Variants of a minibinder against the monooxygenase ydhR

The target is ydhR, a small bacterial protein classed as a monooxygenase. The site addressed here is a largely nonpolar surface formed by two helices and neighbouring strands, with loops and charged side chains around its rim.

Target sequence: MTQAFLYTEVHASVPFERVEWRSINPGIKQAPGFIRKTWLAGVGTHTIGGFYEFDTVENALAFAQGPFTEEARSQGATATTKIFDGDVVREASIDMGSPYHV

Starting binder sequence: MNEELEALLPPAEKKRLADLKEDRALARLMMMFFASFHYYGSKRARKGSGEGAREAAESLRAYRENRRKYRRFSRQIRELLRAAGIPS

Computed backbone of the complex, before any changes:
């Protein structure tokens, strides 16, 4: 199984300070294969995102391609997702002090 | 085109429009998350999970609440633009 990272970005047009993350986080933690997330707020770009760790690429893909993205499309919202192989970069990341490979 | 006309609004109306757009955007973002949580909770509930059923129900309520807000703010934006003679 390959550890995976998922980057998400939504052009939310709302500052993160207004996002009710306490009501969102519990639901995210229930996603199959979810390990952890760092919330991201765009500097000057009106974006809100996330850097997620999943136990497998398959589970990261299922989250990225699931109803979150479909709801964004149906609402005319823009969402970007990218999935990264965490295993191939492990040694390099550890050398840089990453907390995700311990 | 409408962004150019909106920029010409009086300061108070321009601020109100911006605030309404931000409120609508927040409601939209929350709908995106709760739709996802409802989907996964429903799948777990169909497999017999009581926790999944509770999460699905809570998420649907939260989704609908934000949908009501989204619709209300959208209506208020249309009313503001119509009163100012801006196509909406």
């Amino acid at each position: 199984m390959t550890q995976a990272f998922l980057y998400t970005e939504v052009h939310a047009s709302v500052p993160f300070e207004r996002v009710e993350w306490r009501s969102i986080n519990p639901g995210i933690k229930q996603a199959p294969g979810f390990i952890r997330k760092t919330w991201l707020a765009g500097v000057g770009t009106h974006t809100i995102g996330g850097f997620y760790e999943f136990d497998t690429v398959e589970n990261a893909l299922a989250f990225a391609q699931g109803p979150f993205t479909e709801e964004a499309r149906s609402q005319g919202a823009t969402a970007t997702t990218k999935i990264f192989d965490g295993d191939v970069v492990r040694e390099a990341s550890i050398d840089m002090g990453s907390p995700y490979h311990v | 085109m409408n962004e150019e006309l909106e920029a010409l609004l009086p300061p108070a109306e321009k601020k109100r429009l911006a605030d309404l757009k931000e409120d609508r955007a927040l409601a939209r973002l929350m709908m995106m998350f709760f739709a996802s949580f409802h989907y996964y909770g429903s799948k777990r509930a169909r497999k017999g999970s009581g926790e999944g059923a509770r999460e699905a129900a809570e998420s649907l309520r939260a989704y609908r609440e934000n949908r009501r807000k989204y619709r209300r703010f959208s209506r208020q934006i249309r009313e503001l633009l119509r009163a100012a003679g801006i196509p909406s």

The binder has 88 residues. Its second helix makes most of the contacts, with support from the third. Each variant is compared with the current lead, which at first is the starting design. All structures, and all judgments of whether a mutation helps, hurts or leaves binding alone, come from computation rather than measurement.

The first variant carries Phe37Asp, in the binder's second helix, where the phenylalanine lies against target Ile24, Gly27 and Ile28. It is predicted to bind more tightly and becomes the current lead. The aspartate touches only Gly27 in this model, while binder Arg28 gains hydrogen bonds to target Gln75 and the backbone of Gly76. Removing a bulky ring may let the whole helix settle more favorably.

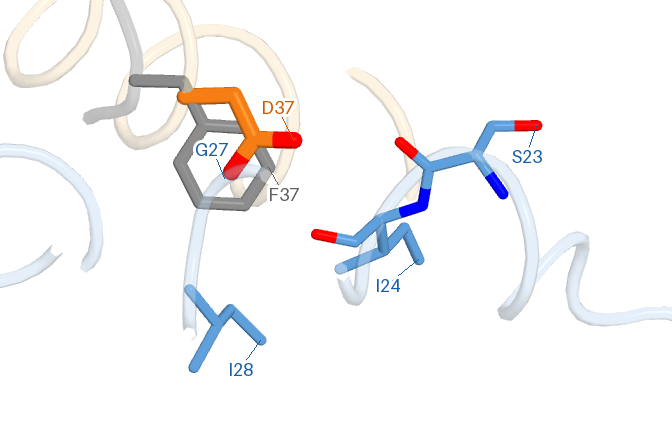
Phe37Asp beside target Ile24, Gly27 and Ile28, with the old side chain in gray, the new one in orange and target residues in blue. The close-ups each come from a single predicted structure, whose polar contacts are dashed; the text counts only contacts that most of the models share.

Met30Ile alters a second-helix methionine that rests on target Glu20 and Ile24. Predicted affinity is essentially unchanged, and the lead keeps methionine. Isoleucine makes no lasting target contact, and the hydrogen bonds of binder Arg28 disappear, which suggests that those bonds alone do not explain the previous gain.

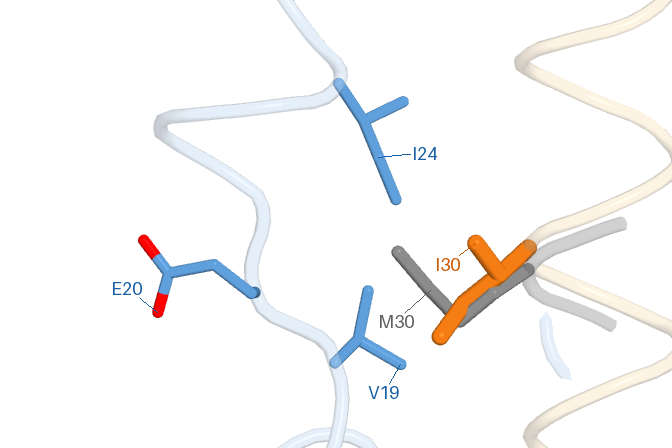
Met30Ile with target Val19, Glu20 and Ile24.

In the third helix, Tyr63His replaces a tyrosine that touches target Glu71 and forms a hydrogen bond with it. The mutation is predicted to be tolerated, but is not carried forward. Histidine preserves the hydrogen bond, which may matter more here than the packing of the larger ring.

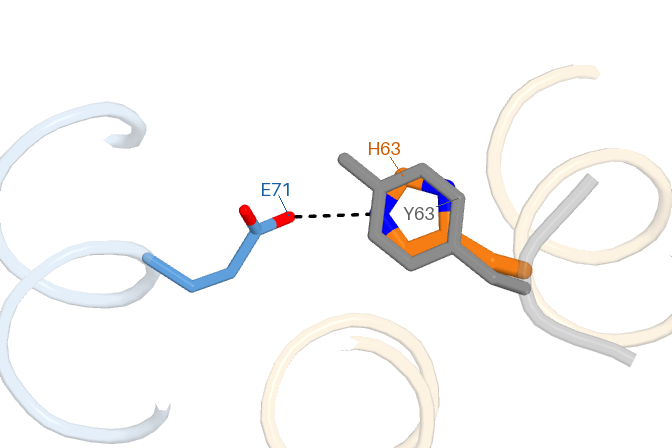
Tyr63His next to target Glu71.

Phe33Tyr adds a hydroxyl to a central binder ring surrounded by target Ile24, Ile28, Trp39 and Phe68. Predicted affinity increases, and this variant becomes the current lead. Tyrosine keeps all these neighbours except Ile28, and binder Phe34 and Asp37 now reach target Ile24. No hydrogen bond to the target appears for the hydroxyl, so the benefit may come from a small adjustment in packing.

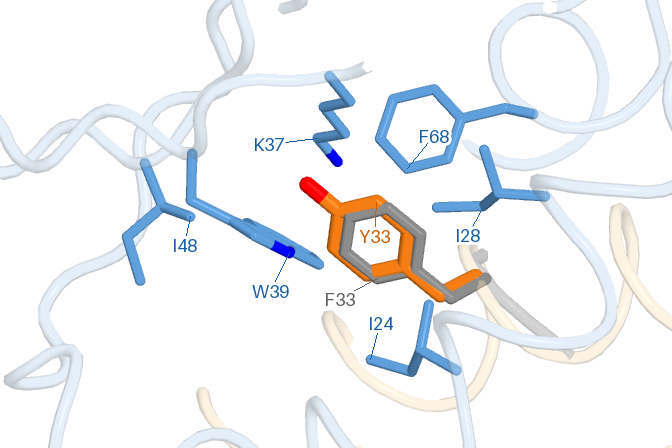
Phe33Tyr among target Ile24, Ile28, Lys37, Trp39 and Phe68.

Earlier in the second helix, Glu22Tyr changes a glutamate that contacts target Pro15 and forms a salt bridge with Arg18. The variant is predicted to bind far more weakly. Tyrosine lies instead against target Ser13 and Val14, and these loop contacts are probably a poor exchange for the charge pair.

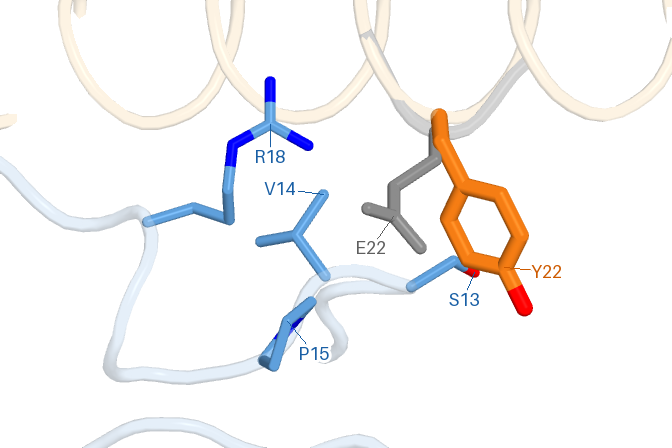
Glu22Tyr with target Ser13, Val14, Pro15 and Arg18.

One turn along, Leu26Arg replaces a leucine nestled against target Val14 and Arg18. This is predicted to impair binding. The arginine retains both contacts and adds a salt bridge to target Glu20 and a hydrogen bond to the Arg18 backbone. However, it also brings its positive charge close to that of Arg18, and the repulsion may outweigh the new bonds.

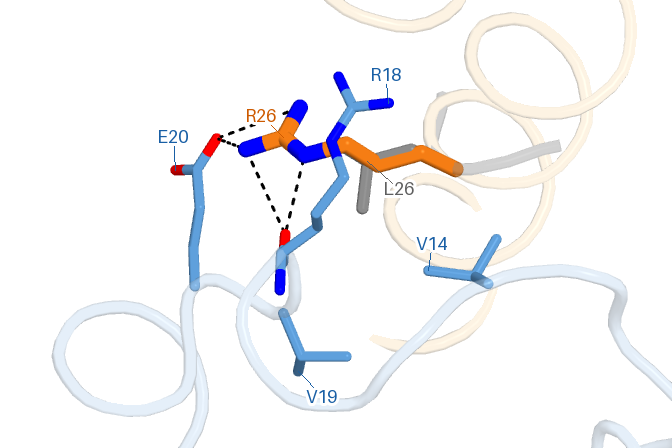
Leu26Arg near target Val14, Arg18 and Glu20.

Met32Phe concerns a binder side chain lodged among target Val10, Phe68, Glu71, Ala72 and Gln75. Predicted binding holds steady, so methionine stays. The ring meets the same residues and also Ala77, suggesting that this pocket accepts either large nonpolar side chain.

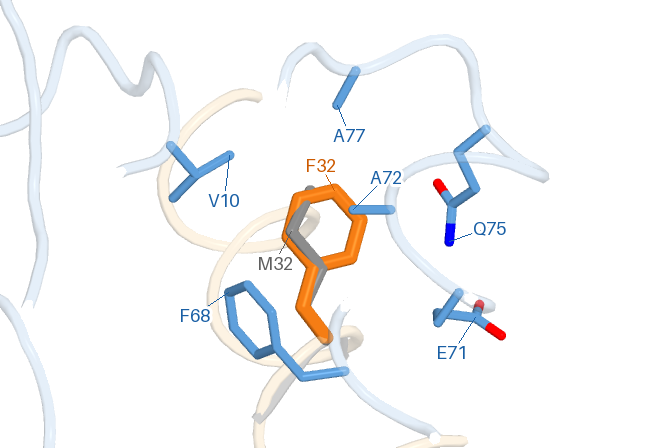
Met32Phe amid target Val10, Phe68, Glu71, Ala72, Gln75 and Ala77.

Ser36Tyr enlarges a small second-helix residue that sits against target Pro67 and Phe68. Predicted affinity decreases sharply. Tyrosine reaches target Ile28 and Phe63 but leaves Phe68, while binder Phe34 and Asp37 lose target Ile24 and binder Tyr40 loses Phe63. The ring seems to need more room than is available, disturbing its neighbours.

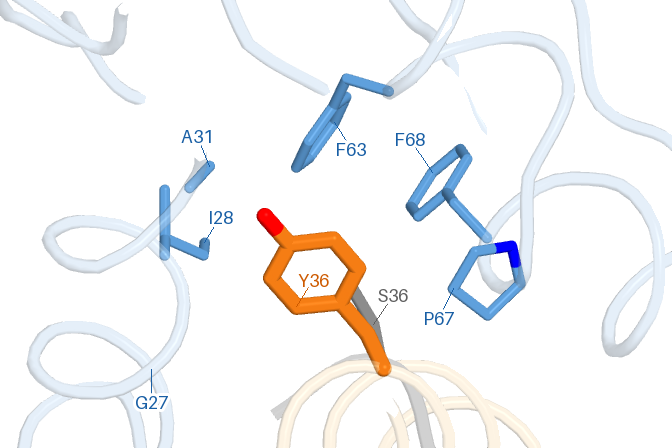
Ser36Tyr with target Ile28, Phe63, Pro67 and Phe68.

Asp37Phe restores the binder's original residue. In the current lead, the aspartate touches target Ile24 and Gly27 and forms a hydrogen bond to the backbone of Ile28. The reversal is predicted to be severely damaging. Phenylalanine contacts all three residues but cannot make that bond, and binder Phe34 and Tyr40 lose contacts. As in the first variant, a short polar group appears to fit this close approach better than a ring.

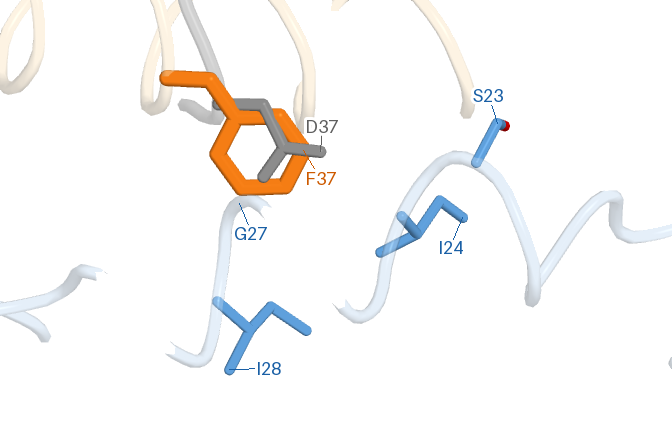
Asp37Phe beside target Ser23, Ile24, Gly27 and Ile28.

Met31Arg replaces a second-helix methionine that only grazes target Glu71 and Gln75. The change is predicted to be neutral, and the lead is unaltered. Arginine forms a salt bridge with Glu71 and leans on Gln75, but a charge pair at the rim may do little more than repay the cost of displacing water.

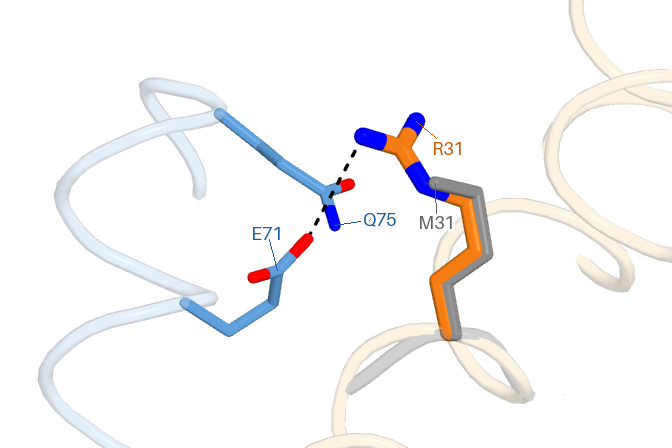
Met31Arg facing target Glu71 and Gln75.

Farther along that helix, Tyr40Met exchanges a ring that spans target Gln30, Ala31, Pro32, Phe63 and Pro67. This variant is predicted to bind more weakly. Methionine keeps only Ala31 and Phe63, and binder Ser36 loses Pro67. The broad ring probably covers this patch in a way that a narrow chain cannot.

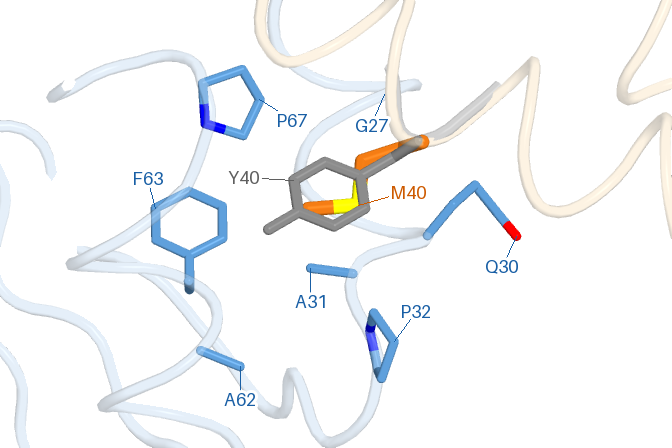
Tyr40Met with target Gln30, Ala31, Pro32, Phe63 and Pro67.

Met31Tyr returns to the binder methionine at the fringe of target Glu71 and Gln75. Here predicted affinity decreases. Tyrosine makes equally little contact, so its own interactions do not explain the result. Shifts elsewhere may contribute, including the separation of binder Ser36 and Tyr40 from target Pro67.

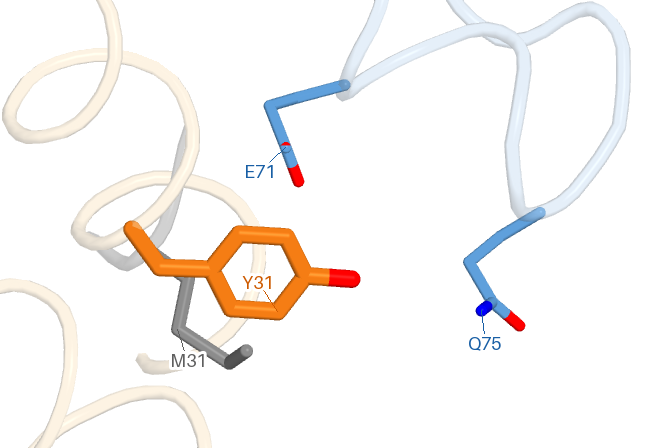
Met31Tyr alongside target Glu71 and Gln75.

Met30Phe puts a ring where the current lead's methionine meets target Val19, Glu20 and Ile24. The mutation is predicted to be damaging. Phenylalanine has the same partners, but among other shifts binder Leu29 loses target Ala12 and binder Asp37 loses Ile24. Since isoleucine was tolerated in an earlier lead, excess bulk is a plausible cause.

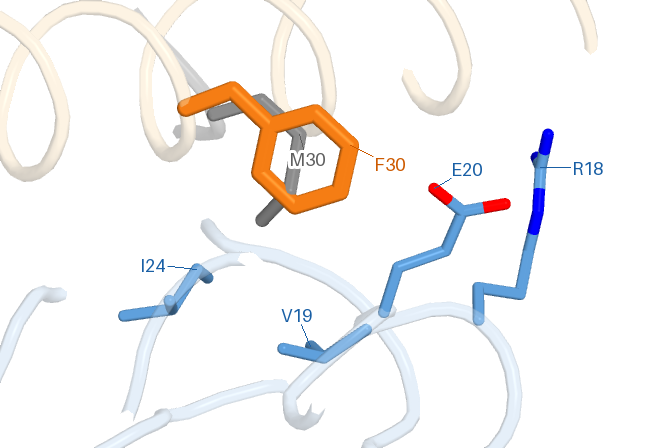
Met30Phe near target Arg18, Val19, Glu20 and Ile24.

In the third helix, Glu51Asp shortens a glutamate that just brushes target Gln30. No appreciable change in binding is predicted, and glutamate is retained. Aspartate has no persistent contact with the target, but there was apparently little to lose.

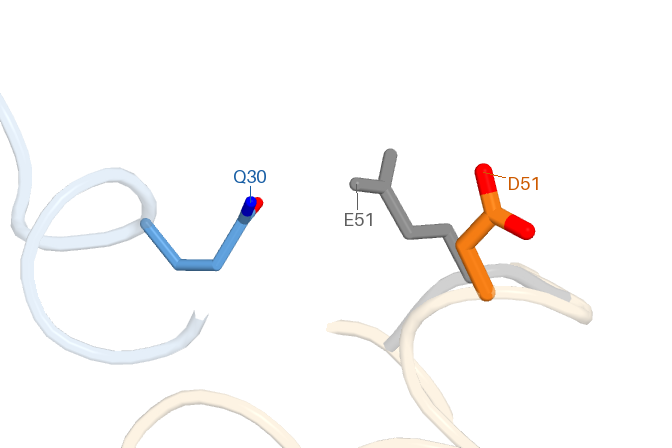
Glu51Asp with target Gln30.

A turn away, Glu55Ile replaces a glutamate that rests against target Pro26 in the current lead. The variant is predicted to bind much more tightly and takes over as lead. Isoleucine covers Pro26, Gly27 and Gln30. Its branched hydrocarbon probably suits this face of the target helix, burying more surface without the cost of removing water from a charge.

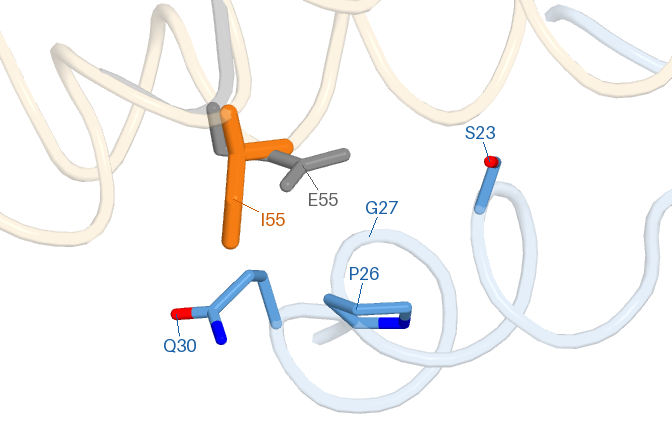
Glu55Ile beside target Pro26, Gly27 and Gln30.

Glu51Asn removes the charge from the binder residue that skims target Gln30. Predicted affinity stays about level, and the mutation is not kept. Asparagine is just as marginal a contact, and although binder Ile55 loses target Gly27, position 51 again seems to matter little.

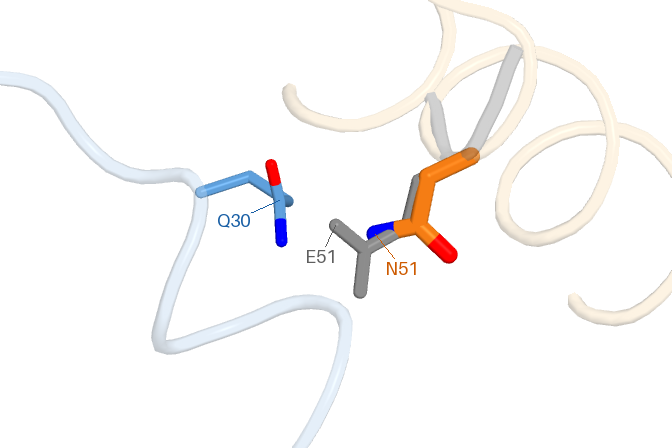
Glu51Asn with target Gln30.

The best design of the series therefore combines Phe33Tyr, Phe37Asp and Glu55Ile. It is predicted to bind far more tightly than the start, and its interface is modelled with confidence.

Final binder sequence: MNEELEALLPPAEKKRLADLKEDRALARLMMMYFASDHYYGSKRARKGSGEGARIAAESLRAYRENRRKYRRFSRQIRELLRAAGIPS

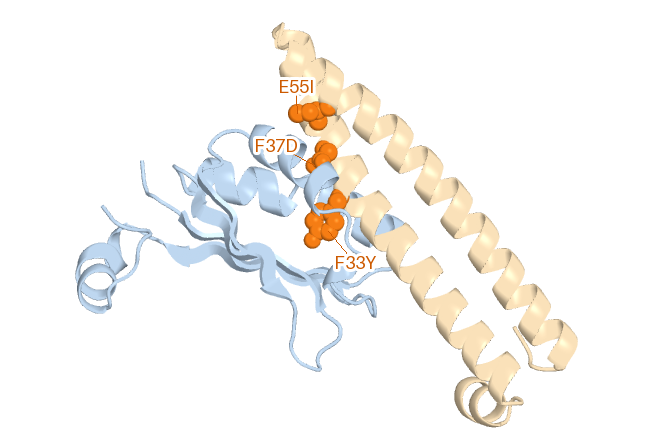
The whole final complex, with the target in pale blue, the binder in pale orange and the side chains of Tyr33, Asp37 and Ile55 as orange spheres.

For this target, the predictions favor a binder helix with large side chains over the nonpolar centre: tyrosine at 33 against target Ile24, Trp39 and Phe68, methionine or phenylalanine at 32, and tyrosine at 40. Between them, they favor a small residue at 36 and an aspartate at 37 that can bond to the target backbone. Near target Arg18, the preferred binder residues are glutamate at 22 and leucine at 26. The third helix does best with isoleucine at 55, and either tyrosine or histidine at 63 supplies a hydrogen bond to target Glu71. Binder position 51 accepts the polar alternatives tried, and 31 accepts arginine. The predictions argue against aromatic rings at binder positions 22, 30, 31, 36 and 37, against trading the ring at 40 for a slimmer chain, and against placing positive charge beside target Arg18.